Side-chain substitutions in a minibinder against an RNA polymerase sigma factor

This helical site on an RNA polymerase sigma factor poses a problem of mixed chemistry. Aromatic and aliphatic side chains lie beside a cluster of carboxylates, so a binder has to cover an oily surface while accommodating charged groups that are costly to strip of water. All structures and changes in binding described here come from computation, not measurement.

Target sequence: MSRPNDVLGKSDAELVRLSLQNQDNFLFIVQRYETKLLRYIRRISGVSAEDAEDVLQEVFIKVYLKLNDFDPDLKFSSWIYRITHNQVISHYRRLKARPVGLALGENSQLIDSLISSLNLEADVELALLRADIYKVLNRLDEKYREVIVLKYFEDKNYREISDILKKPMGTVGTLLNKAKDKFRAEFERHKDIHVQFL

Starting minibinder, 90 residues: SDIEAVKDALNALNAGDGEESQNRIEAAIKRVAGSLKGKGDKKGEAQAKEIVKKIKEFKANADGSNDERMIQIIHIAKLKRYLIHHLEAQ

Co-folded model of the target and the binder:
């Protein structure tokens, strides 16, 4: 068996069950989630690639050790994202560092979804500003940036965000609406400054 | 290509495959290290050699606790990501 493709058709629930029966199968969870979680860590924290990898290693160790405690009433993806979110916060406390310069990665489809949800015009100028979306996000308070990242970059729905952040769904809805308003205001300030220099 | 060889070898690393499969994976990563040396890619060669070293340590720890062995696998997966990132940047 030379490829992980043999498990690609298995649900998260099946991978969890296999890992609980034989801990060596945990590698399949690592392979499924490592790229997604590394991007998420970088998107919400702005830490270096090396720091993000250290956080990710700590995440997988914690997931492995707590796998028996996984609540089957949660989606596994929400549970592992919750552990990741908490590990990012714990990492910041240890480093006493503030994130500088978010790294969102290339996903124009998810960026376009954010742009559409904010009723921003899609044109050539907006396409040129896509590389600057992360600068606008970086100027937002962390709580607003985080819900935008989960909703539009990690493609999480309100229930999933509620489970990840341990906030009531009503609170998530209110927070996301405020975050979109803050983003739009900051984007317009950034666009006006950028246009002035062109 | 070296990127495909690394991906194939490291994706085949499965703690459930037993010692013989791990020996094959170790040999494959050694060949990648040699290829990178031949290309003058000192950073890639060093990264591949570190993976080989960690696979050897994992095999030597066959009687280690399940937790210790899983932490080793997680570390090897991190080194895999470093090497793949390096090769993709070329």

The starting design meets the target through helix 4. Binder residues Met70, Ile71, Ile73 and Ile74 cover a patch formed by the target's Phe26, Leu27, Phe60, Ile61 and Tyr64. Farther along, binder residues Lys78, Lys80 and Arg81 face the target's acidic side chains. Each variant is compared with the working design, the highest-ranked sequence up to that point.

Glu19Lys, in binder helix 2, leaves predicted binding essentially unchanged. Neither side chain keeps a contact with the target, which probably explains why the charge reversal is tolerated. A hydrogen bond appears elsewhere, between binder Asn14 and target Gln31, without lifting the rank. Glu19 stays.

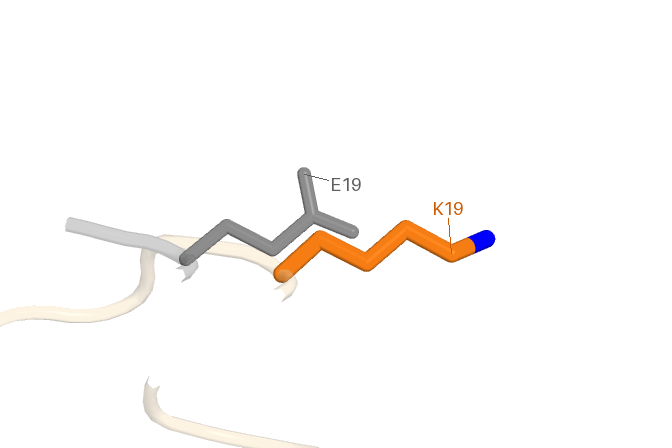
Glu19Lys, with the old side chain gray and the new one orange; target residues are blue in close-ups, but none is near enough to appear here. These views use one predicted model apiece and draw its polar contacts as dashes; the text goes by what most predictions agree on, which may be fewer bonds.

Arg81His, in helix 4, brings a large predicted loss. Arginine lies against target Glu34 and Glu53 and forms salt bridges with both, whereas the histidine variant cannot be placed reliably on the target. Histidine is shorter and mostly uncharged at neutral pH, so it presumably cannot link these carboxylates. The working design keeps Arg81.

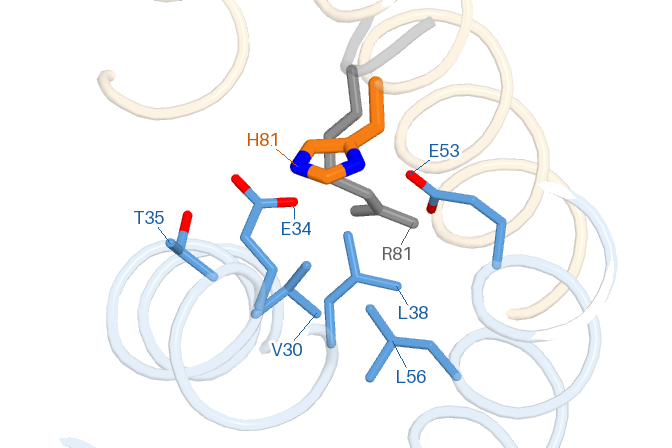
Arg81His, with target residues including Glu34, Leu38, Glu53 and Leu56.

The Ala15Glu variant, altered in helix 1, ranks about level with the working design. Alanine has no lasting contact with the target, and the longer, charged glutamate finds none either. The substitution is set aside.

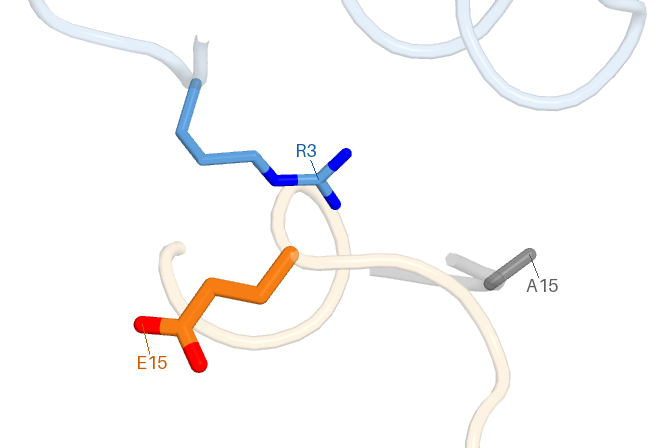
Ala15Glu near target Arg3, with the old binder superimposed on the new pose.

Arg81Asp is predicted to diminish binding sharply. As with histidine, no dependable pose emerges, so there are no new contacts to read. Aspartate would put a negative charge beside target Glu34 and Glu53, but repulsion need not be the whole cause. Both replacements lack arginine's reach and stable positive charge, which is the likely common explanation. Arg81 is again retained.

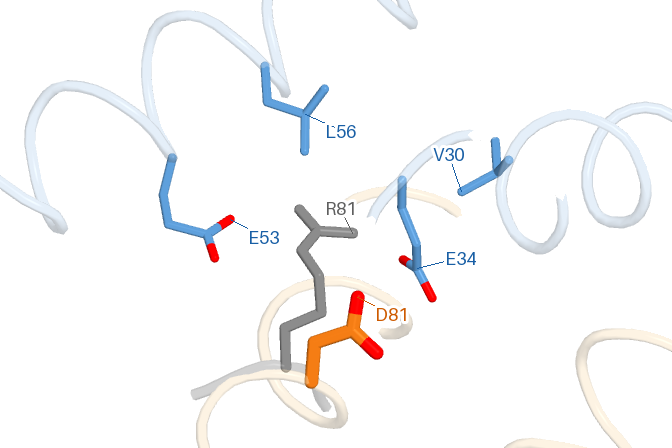
Arg81Asp overlaid on the earlier design's pose, with target Val30, Glu34, Glu53 and Leu56.

With Asn11Asp in helix 1, predicted binding is about the same. Asparagine only grazes target Gln31, and the similarly shaped aspartate holds no persistent contact. There seems to be little to lose here, and Asn11 remains.

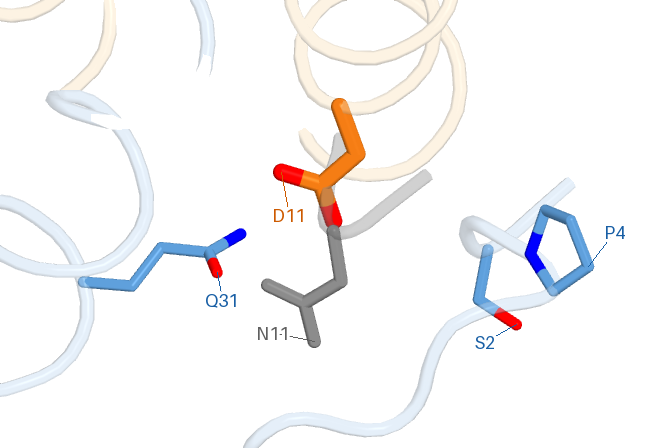
Asn11Asp, with target Ser2, Pro4 and Gln31.

Asn14Tyr, a turn farther along helix 1, gives a predicted gain. Asparagine makes only glancing contact with target Leu27 and Phe28, while tyrosine rests against Leu27 and Gln31. The larger ring plausibly spans a gap that the small amide leaves open, bringing helix 1 into the interface. This variant becomes the working design.

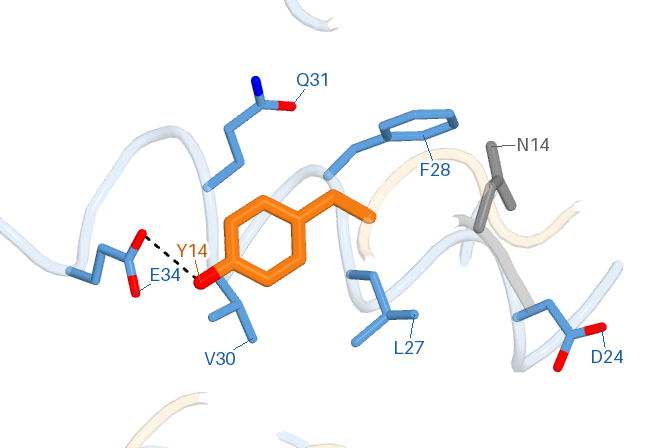
Asn14Tyr, with target residues including Leu27, Phe28, Gln31 and Glu34.

Ala15Val makes no appreciable difference to predicted binding. In the working design, alanine just brushes target Ser2, and valine now reaches Pro4 and Phe28. The contacts alone do not explain why this added nonpolar packing brings no benefit. Ala15 is kept.

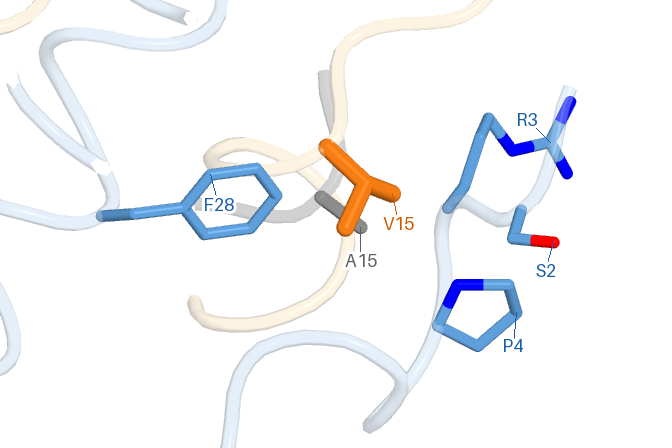
Ala15Val, with target Ser2, Arg3, Pro4 and Phe28.

Asp17Thr, in a binder loop, is predicted to boost binding greatly. Aspartate has only a marginal contact with target Ser2, whereas threonine forms a hydrogen bond with target Asp24. A neutral hydroxyl can donate to a carboxylate that another carboxylate would repel, so the gain may reflect both the new bond and the removal of a like charge. Thr17 joins Tyr14 in the working design.

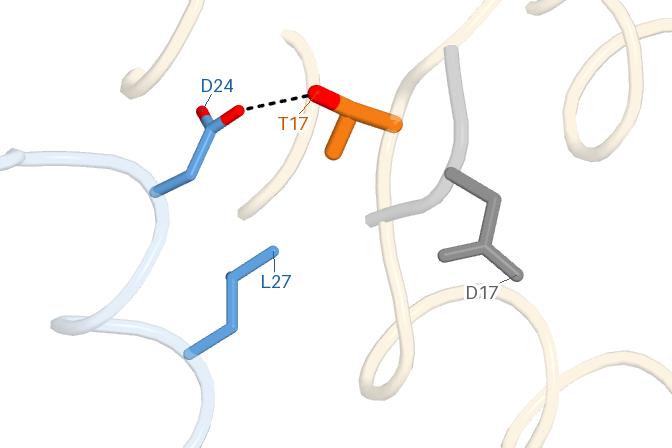
Asp17Thr beside target Asp24 and Leu27, with the old binder superimposed on the new pose.

His75Met, in helix 4, leaves the ranking much as it is. Both side chains lie against target Gln57, suggesting that this contact does not depend on the imidazole ring. Binder Met70 also picks up a contact with target Gln23, to no evident effect. His75 stays.

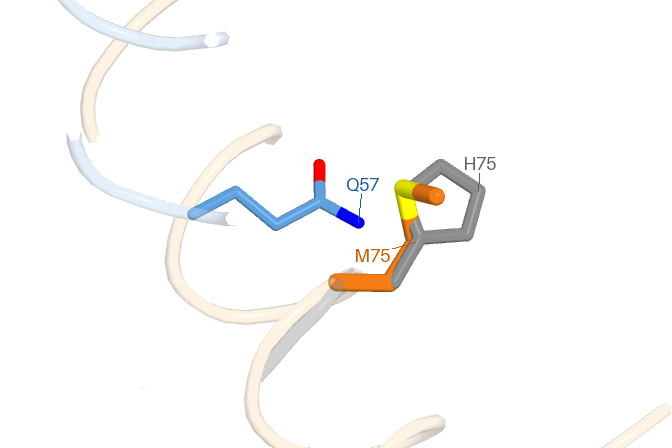
His75Met beside target Gln57.

Predicted binding also holds steady with Lys78Asn, in the same helix. Lysine contacts target Glu53 and Gln57, hydrogen bonds to Gln57 and forms a salt bridge with Asp54. Asparagine preserves all of this except the salt bridge. Nearby, binder Met70 gains contact with target Gln23, and binder Ile74 trades target Gln57 for Phe26. Either the salt bridge contributes little or these shifts offset its loss. The working design retains Lys78.

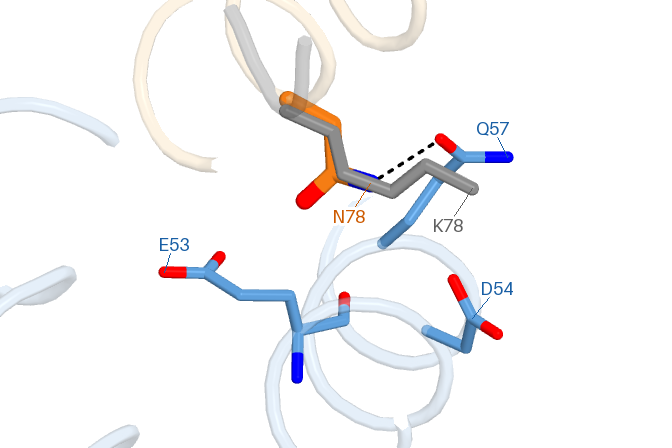
Lys78Asn, with target Glu53, Asp54 and Gln57.

Asp67Leu, near the start of helix 4, ranks far lower. Aspartate sits against target Tyr64 and hydrogen bonds to it. The variant adopts a different pose, in which leucine meets target Ile148, Tyr152 and Phe183. Replacing a polar anchor with an oily side chain may weaken the preference for the original site, and the substitution is dropped.

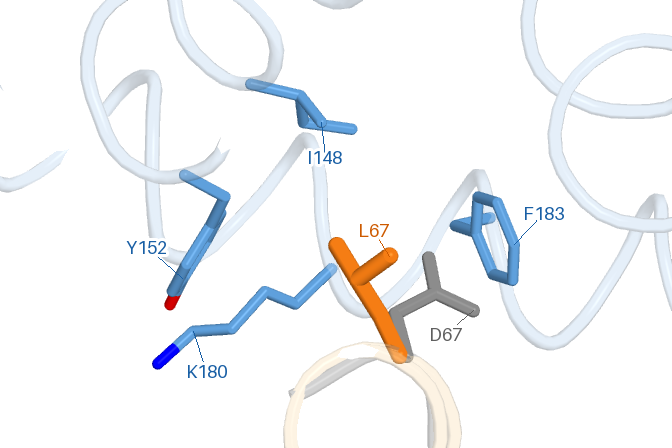
Asp67Leu with target Ile148, Tyr152, Lys180 and Phe183, the old binder overlaid on the new pose.

A large predicted loss follows from Met70Leu, in helix 4. Methionine and leucine both contact target Phe26, Leu27 and Tyr64, so the partners do not account for the result. One possibility is that the flexible, unbranched methionine fits between the aromatic rings in a way that branched leucine cannot. Met70 is kept.

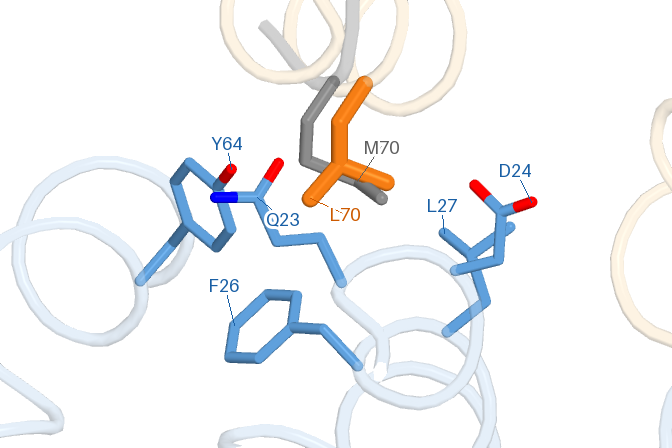
Met70Leu, with target Gln23, Asp24, Phe26, Leu27 and Tyr64.

With Asp67Pro, predicted binding is reduced. Proline still touches target Tyr64 but cannot hydrogen bond to it through its side chain, and a backbone hydrogen bond between binder Ala15 and target Arg3 also disappears. The penalty is smaller than with leucine, but both replacements remove the polar link to Tyr64, which suggests that this link matters. Asp67 remains.

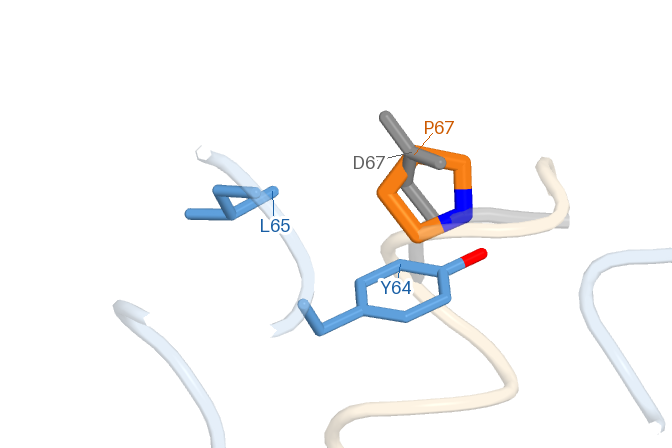
Asp67Pro, with target Tyr64 and Leu65.

Tyr14Arg ranks far below the working design. By this stage the helix 1 tyrosine lies along target Val30, Gln31 and Glu34 and hydrogen bonds to Glu34. Arginine contacts only Leu27 and forms no salt bridge despite the acidic residues nearby. The backbone bond between binder Ala15 and target Arg3 is lost as well. Since both asparagine and arginine rank below tyrosine, the ring and its hydroxyl seem to matter more than length or polarity alone. Tyr14 is retained.

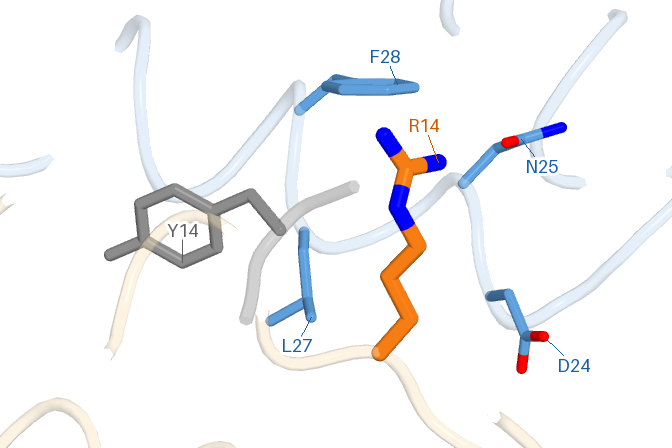
Tyr14Arg with target Asp24, Asn25, Leu27 and Phe28, the old binder superimposed on the new pose.

Ile73Leu, in helix 4, improves predicted binding. Both isomers rest on target Leu27, but with leucine, binder Met70 gains contact with target Asp24 and binder Ile74 with target Phe26. Moving the branch away from the backbone may let the helix settle more closely, and leucine generally suits helices better. The bond between binder Ala15 and target Arg3 vanishes here too, so its absence is unlikely to explain the earlier losses by itself. Leu73 is carried forward.

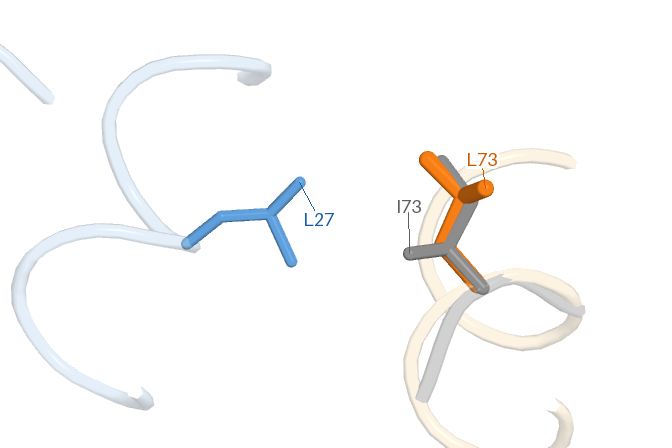
Ile73Leu beside target Leu27.

The highest-ranked design combines Asn14Tyr, Asp17Thr and Ile73Leu. It ranks far higher than the start, and its interface is predicted with confidence.

Final sequence: SDIEAVKDALNALYAGTGEESQNRIEAAIKRVAGSLKGKGDKKGEAQAKEIVKKIKEFKANADGSNDERMIQLIHIAKLKRYLIHHLEAQ

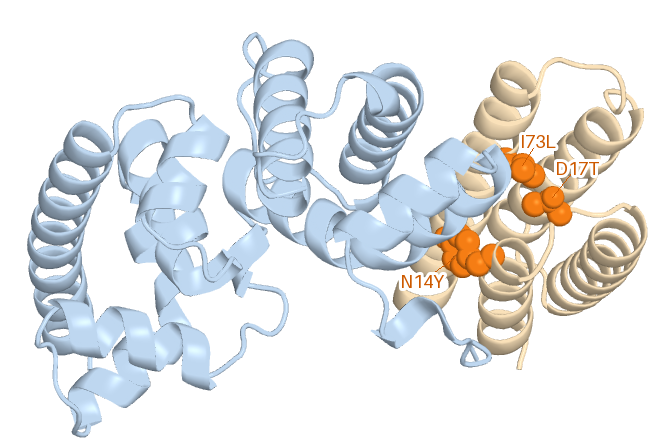
The final complex, with the target pale blue, the binder pale orange and the substituted side chains Tyr14, Thr17 and Leu73 as orange spheres.

Against this target, the predictions favor a helix with a closely fitted nonpolar face and polar anchors on either side. Binder Met70, Ile71, Leu73 and Ile74 cover the hydrophobic patch, with methionine preferred to leucine at 70 and leucine to isoleucine at 73; positions 71 and 74 are untested. The anchors are Asp67, hydrogen bonded to target Tyr64, and the long, cationic Arg81, which bridges target Glu34 and Glu53. Beside the helix, the favored residues are a tyrosine at binder position 14, for packing and a hydrogen bond to target Glu34, and a small neutral donor at 17, facing target Asp24.

The substitutions tried at binder positions 11, 15, 19, 75 and 78 make little predicted difference, even where a contact is added or a salt bridge removed. The predictions disfavor nonpolar replacements at 67, shorter neutral or acidic residues at 81, a carboxylate at 17 and loss of the ring at 14. They also caution against treating similar hydrophobic side chains as interchangeable over the nonpolar patch.